# Fitting a Minibinder to a Lactobacillaceae Acyltransferase

Let's start with a tyrosine. It sits on a helix of our target, an acyltransferase from Lactobacillaceae, and offers both an aromatic ring and a hydrogen-bonding hydroxyl amid a run of greasy side chains.

Here is the target, possibly just one domain of the protein: MPRFSDSITILDQIEIYLSTLIKMIRGFLLYVTTPHAKPLIFVGRHVQIMNRQYLHIETKVKFEDCCEIQGLSTNGLHFGKGVTIGRGVQIRPSSYYGVGHIGYGFIIGENSSIGPGGFIGCAGKVQINKNVMIGPNVTIIAENHHFHSANKSIKAQGVFQKGITINPRLHN

And here is our starting minibinder, 84 residues long: METEEERRRREELEEVARDLEEFSEDMLENFAHYLDRLRRRRRDDGDDGDDDDDEEIEELESAMMALVMLFRGVFMALYAAAIA

Every structure and binding effect you'll meet comes from a prediction model, so take them as informed guesses that nobody has measured.

That tyrosine is the target's Tyr17. To one side of it lie Ile10 and the N-terminal loop. To the other come Leu21, Met24 and Phe28, then a loop carrying Pro39 and Leu40. The binder lays two helices across this surface. We compare each variant with the template, meaning the best design so far, and mutations always refer to the binder.

## Around the target's Phe28 and Leu40

Introduce E22W, F71E and Y79L, and what you get is a large decline in predicted binding. The binder's Tyr79, on its second helix, spans the target's Phe28, Tyr31, Pro39 and Leu40, while leucine there holds on to nothing. Trp22 gives up a salt bridge to the target's Lys60 to lean on Arg3, and Glu71 sets a charge against the target's oily Leu21. The pose shifts, and any of these could be responsible.

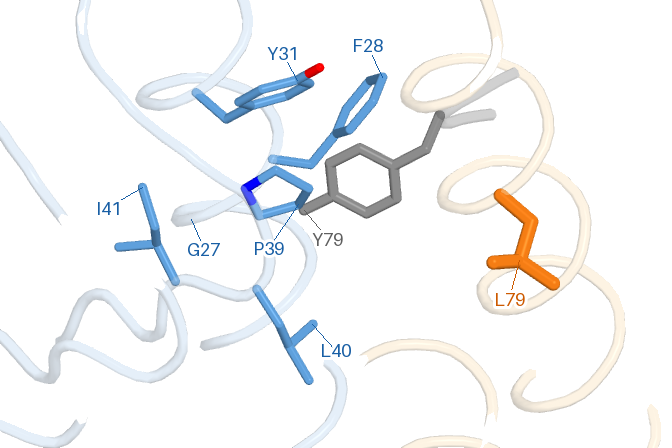
Y79L near the target's Phe28, Tyr31, Pro39 and Leu40, with the old side chain gray, the new one orange and target residues blue. Dashes in these pictures mark polar contacts in a single prediction; some don't hold up in repeat predictions, and the text doesn't count them.

The model says D19Y, L60V and Y79I leave the interface about as strong as before. The binder moves, and its Ile79 only grazes the target's Phe28. Tyr19 forfeits the aspartate's salt bridge but spreads over the target's Met24, Leu40, Phe42 and Lys60, while Val60 still meets Ile10. Perhaps the new ring makes up for the lost one. We keep the template.

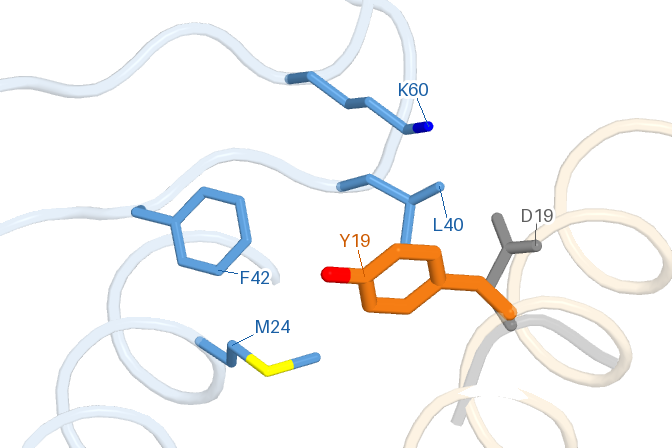
D19Y with the target's Met24, Leu40, Phe42 and Lys60, the old binder overlaid on the new pose.

The likely effect of F31D, R42I, F75I and L78N, as modelled, is that binding gets weaker. In a shifted pose, the binder's Asp31 hydrogen-bonds to the target's Gln13 and Tyr17, but Ile42 drops a salt bridge to Asp6. Ile75 trades the target's Ile25 for Leu21, and Asn78 brings a polar amide to Phe28. The new hydrogen bonds may not repay the lost hydrophobic cover.

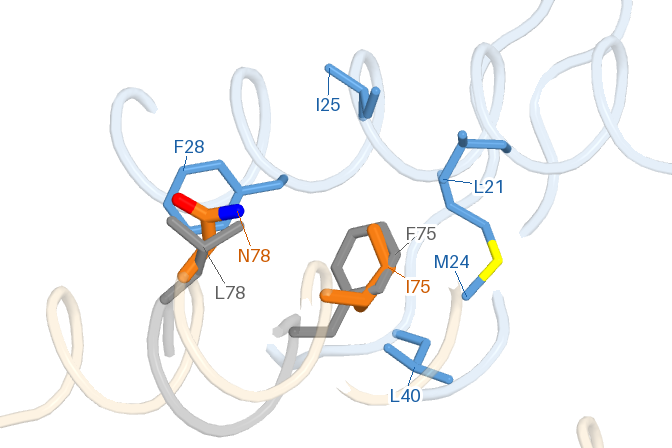
F75I and L78N beside the target's Leu21, Met24, Ile25 and Phe28.

## Along the binder's first helix

What E15D, V16P, R41Y and L78V do, basically, is cut predicted binding sharply. The model can't place this variant with confidence, so we have only the old contacts. The binder's Glu15 and Arg41 pair with the target's Lys81 and Asp6, and Val16 and Leu78 rest on Pro39 and Phe28. Proline tends to break helices, which makes it a suspect.

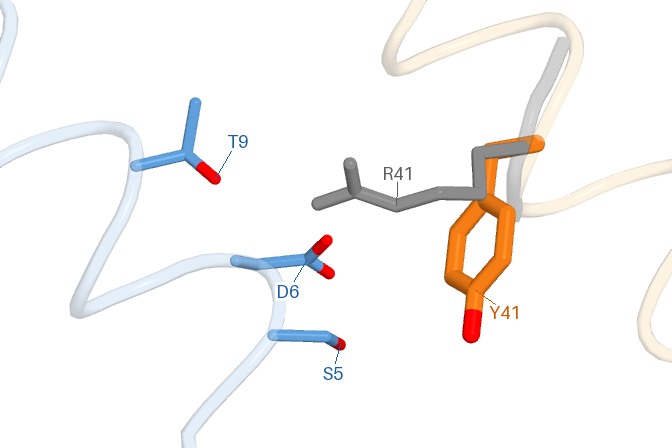
R41Y near the target's Ser5, Asp6 and Thr9, with the variant overlaid on the earlier pose.

Per the model, E12M, F23M and H33R probably enhance recognition of the target. The binder's Met12 swaps a hydrogen bond to the target's Tyr31 for nonpolar contact with Pro39. Met23 keeps the target's Met24 and Phe42, letting go of Thr20. Where histidine had no steady partner, Arg33 hydrogen-bonds to the backbone of the target's Phe4, despite the like charge of Arg3 nearby. We can't divide the credit, and all three enter the template.

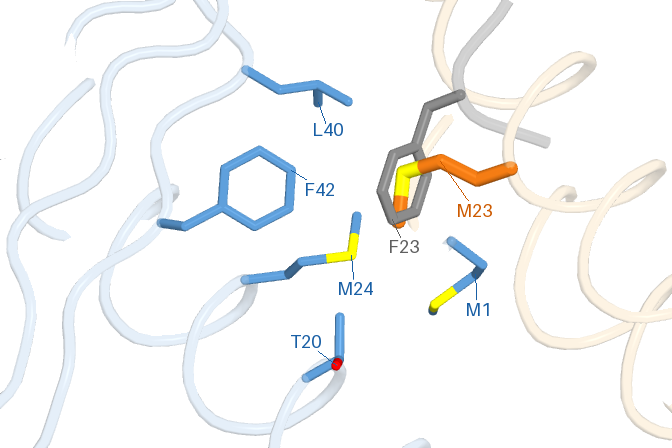
F23M among the target's Met1, Thr20, Met24, Leu40 and Phe42.

## The target's helical face

Introduce V16I, E29R, F71V and L78Q, and predicted binding drops steeply. The binder's Ile16 still meets the target's Pro39, and Arg29 loses a faint touch on Arg3. Val71 keeps the target's Leu21 but no longer reaches Met24, and Gln78 puts another amide against Phe28. Polarity on that ring may cost something, though these modest changes don't fully explain the fall.

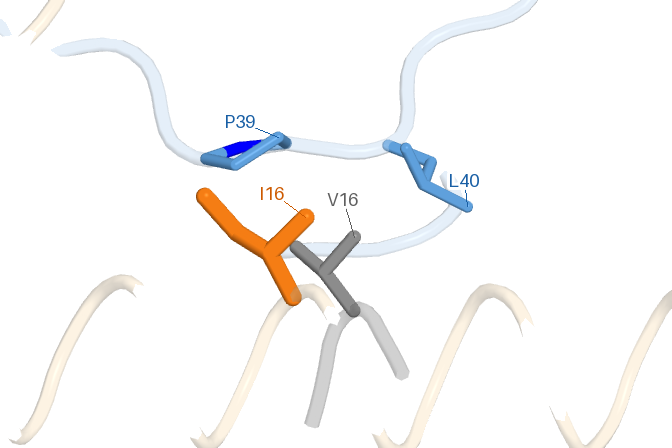
V16I next to the target's Pro39 and Leu40.

The model says V16A, F71M and L78A leave the strength of the interface intact. The two alanines still touch the target's Pro39 and Phe28, respectively, and Met71 holds Met24 while releasing Leu21. Apparently these sites can do with less bulk when the replacements stay nonpolar. The template is unchanged.

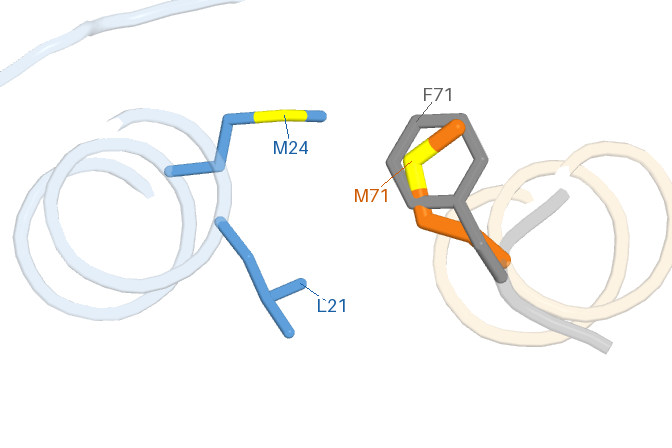
F71M with the target's Leu21 and Met24.

The likely effect of E29Q, F71Y and F75Y is that predicted binding gets much weaker. Yet the binder's Tyr71 gains contacts, including hydrogen bonds to the backbone of the target's Tyr17 and Leu21. Tyr75 exchanges the target's Ile25 for Leu40, and Gln29 loses the brush with Arg3. Burying hydroxyls on a greasy surface may cost more than those bonds return.

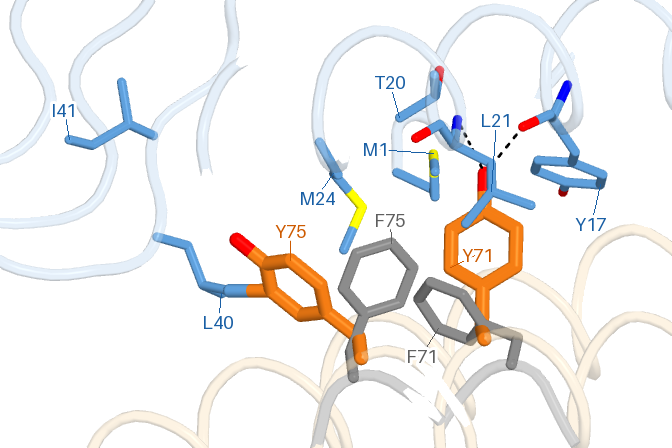
F71Y and F75Y among the target's Tyr17, Leu21, Met24 and Leu40.

## The two ends of the groove

What Y34N, R37L and Y79W do, basically, is greatly reduce predicted binding. The binder's Trp79 touches the same target residues as the tyrosine did. At the other end, Asn34 leaves the target's Ile10 to hydrogen-bond with Gln13, and Leu37 loses the arginine's hydrogen bonds to the backbone of Asp6 and Ile8. The damage may lie there, though tryptophan could also fit poorly.

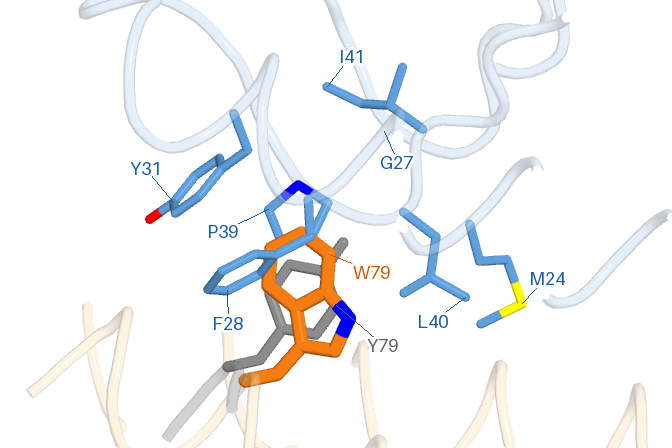
Y79W against the target's Phe28, Tyr31, Pro39 and Leu40.

Per the model, E29D, N30R and Y34W probably leave recognition of the target as it was. The binder's Asn30 hydrogen-bonds to the target's Tyr17 and to the backbone of Pro2 and Phe4, whereas arginine merely skims Tyr17. Asp29 has no partner. Trp34, though, extends from the target's Ile10 to Thr9 and Gln13, so gains and losses may cancel. We carry none forward.

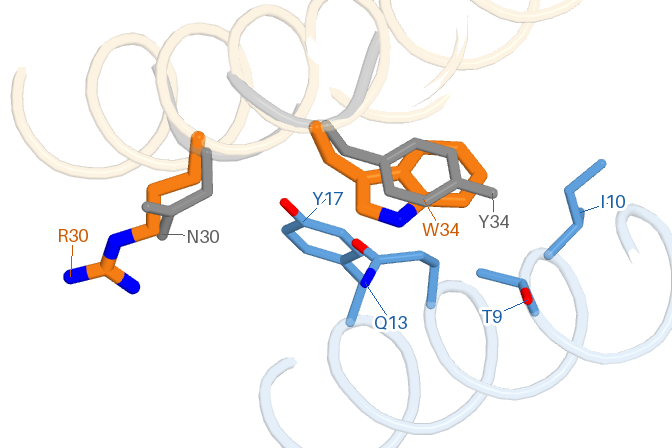
Y34W and N30R near the target's Thr9, Ile10, Gln13 and Tyr17, the old binder overlaid on the new pose.

Introduce Y79V alone, and what you get is a large decline in predicted binding. Valine keeps the target's Phe28 and Pro39 but falls short of Tyr31 and Leu40, and the binder's Phe75 slips off Ile25. New salt bridges from the binder's Glu15 don't rescue it. I infer that the tyrosine's reach matters. Isoleucine was tolerated here earlier, but in a shifted pose where the binder's Tyr19 helped cover the target's Leu40.

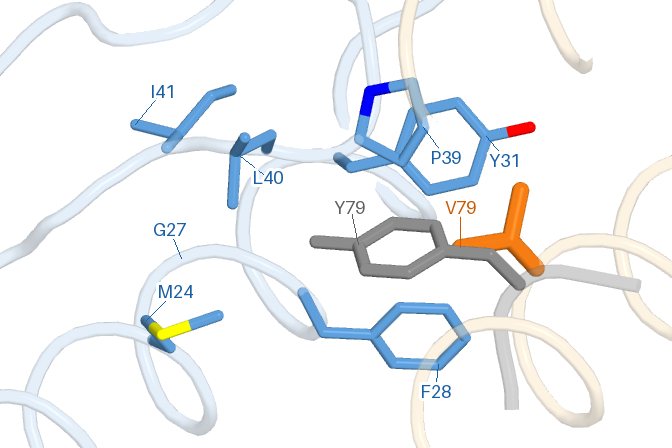
Y79V facing the target's Phe28, Tyr31, Pro39 and Leu40.

The model says V16A, L35F, F71M and L78A strengthen the interface. We've seen three of these come out neutral on this same template, so the difference points to L35F. The binder's Leu35 has no steady partner, but phenylalanine reaches the target's Ile10, and the nearby binder Phe31 picks up Gln13 and Ile14. The ring plausibly completes a hydrophobic cluster. The alanines keep their contacts, and Met71 now sits on the target's Leu21. All four join the template.

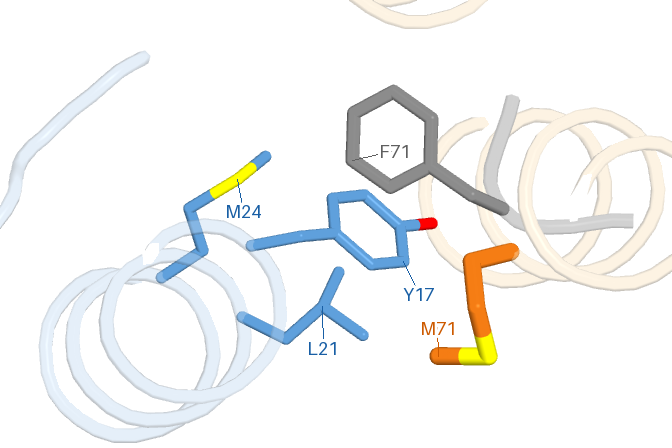
F71M beside the target's Tyr17, Leu21 and Met24.

The likely effect of M27D, R37Q, R40T and A82Y is that predicted binding gets far weaker. No reliable pose emerges. In the template, the binder's Met27 lies on the target's Met1 and Tyr17, Arg37 pairs with Asp6, Ala82 tucks against Phe28, and Arg40 is free. A buried charge, a lost salt bridge or a crowded ring could each do harm.

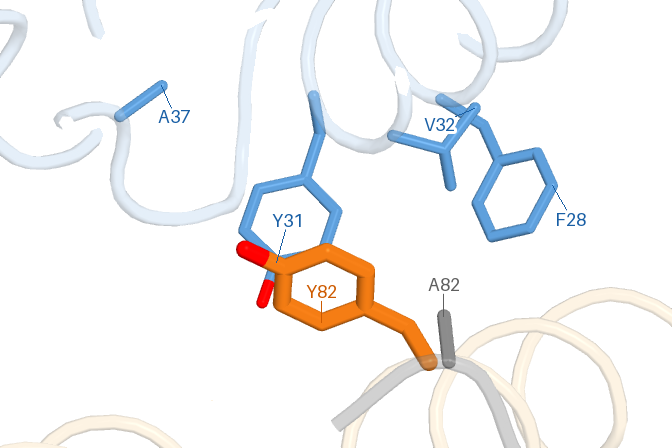
A82Y near the target's Phe28, Tyr31, Val32 and Ala37, with the variant overlaid on the earlier pose.

What M64L does, basically, is boost predicted binding. On the binder's second helix, Met64 touches the target's Ile14, while leucine touches Ile10 as well. A branched, less flexible side chain presumably nests better between the two isoleucines. Other contacts rearrange too, with the binder's Met23 moving from the target's Phe42 to Met1. This single mutation goes into the template.

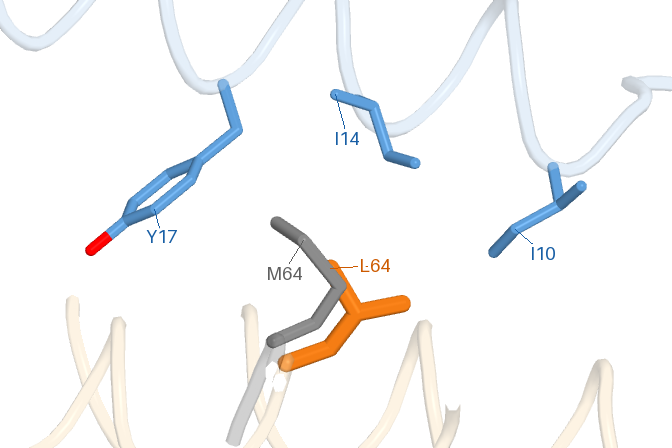
M64L with the target's Ile10, Ile14 and Tyr17.

## The rim and the center of the site

Per the model, R33H, V68P and M76L probably impair recognition of the target severely. The binder's His33 loses the arginine's contact with the target's Arg3, Pro68 hardly reaches Tyr17, and position 76 stays out of contact. The binder's first helix also lets go of the target's Met1. Proline may distort the second helix, but we can't separate that from the loss of the arginine.

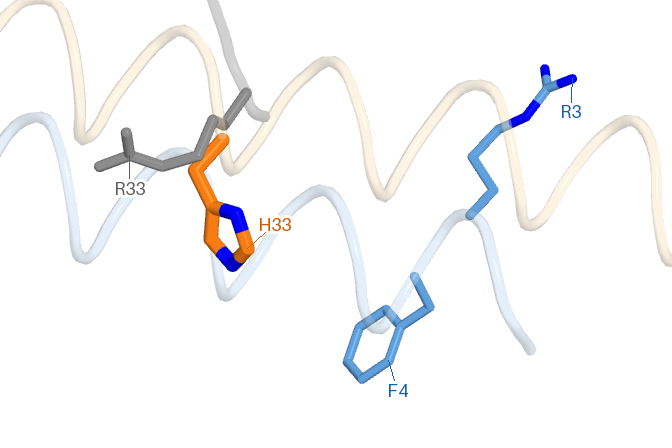
R33H near the target's Arg3 and Phe4.

Introduce D44A, D45A, E61Q and I83M, and you get no real shift in predicted binding. The first three positions have no lasting target contact before or after. The binder's Met83 keeps the target's Tyr31 and adds Pro39, while Glu15 loses a hydrogen bond to Thr59. Little changes at the interface, and we stay with the template.

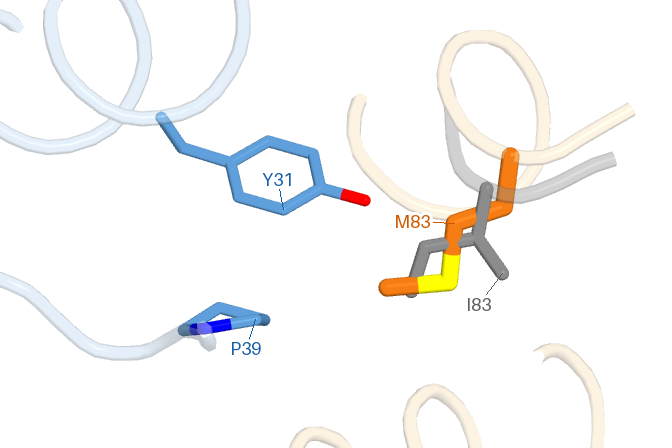
I83M beside the target's Tyr31 and Pro39.

The model says M27Q, F35Y, L67H and F75L weaken the interface drastically. It finds no convincing pose. In the template, the binder's Met27 and Leu67 flank the target's Tyr17, Phe35 covers Ile10, and Phe75 covers Met24 and Ile25. Adding polarity at three of those places and shrinking the fourth probably erodes the hydrophobic center.

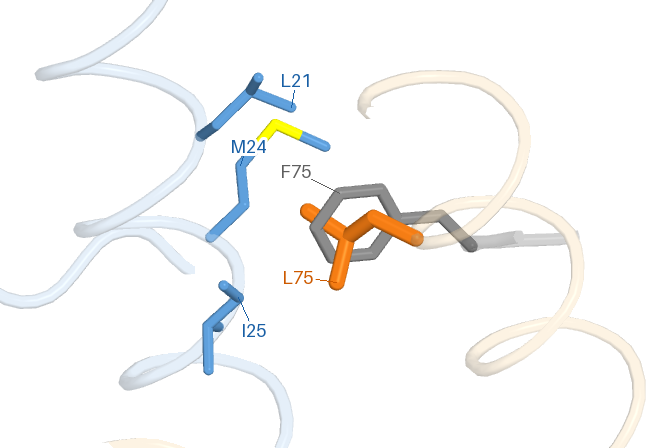
F75L by the target's Leu21, Met24 and Ile25.

The likely effect of L20R, M27N, V68A and M71E is that computed binding gets much weaker. The placement is again uncertain. The binder's Leu20 and Met71 had met the target's Leu40 and Leu21, and both become charged. Met27 and Val68, both against the target's Tyr17, turn polar and small, respectively. I suspect the cost is in burying those polar groups, though no mutation is isolated.

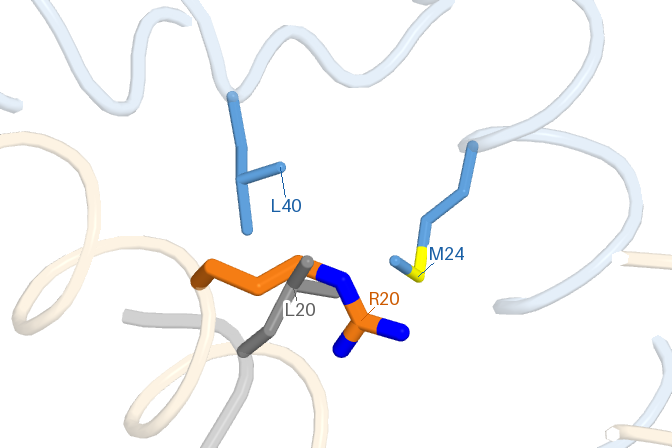
L20R near the target's Met24 and Leu40, with the variant overlaid on the earlier pose.

## What this target wants

Our best design carries E12M, V16A, F23M, H33R, L35F, M64L, F71M and L78A. It is predicted to bind far better than the start, with a confidently modelled interface.

Here is its sequence: METEEERRRREMLEEAARDLEEMSEDMLENFARYFDRLRRRRRDDGDDGDDDDDEEIEELESALMALVMLMRGVFMAAYAAAIA

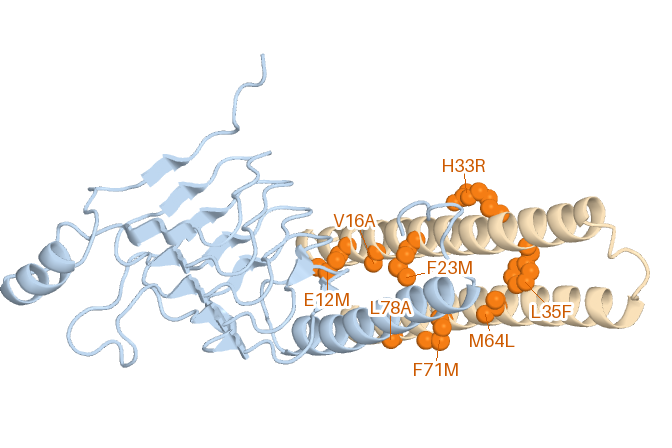
The whole final complex, with the target pale blue, the binder pale orange and side chains that differ from the start as orange spheres.

The predictions favor continuous hydrophobic cover along the target's helical face. The clearest evidence is for the binder's Phe35 and Leu64 around the target's Ile10, and for Tyr79 reaching across Phe28, Tyr31, Pro39 and Leu40. In between, the favored design keeps nonpolar side chains at binder positions 27, 67 and 68 around the target's Tyr17, at 71 on Leu21, at 75 on Met24 and Ile25, and at 20 on Leu40. Alanine appears sufficient at binder positions 16 and 78.

Polar groups sit at the rim. The binder's Glu15, Asp19 and Arg37 pair with the target's Lys81, Lys60 and Asp6, respectively, and Asn30 hydrogen-bonds to the backbone of the N-terminal loop.

The predictions argue against shortening binder position 79 without compensation. On less direct evidence, since these mutations came in groups, they also disfavor proline within either helix and charges, amides or hydroxyls buried against the target's greasy center, even when those bring new hydrogen bonds.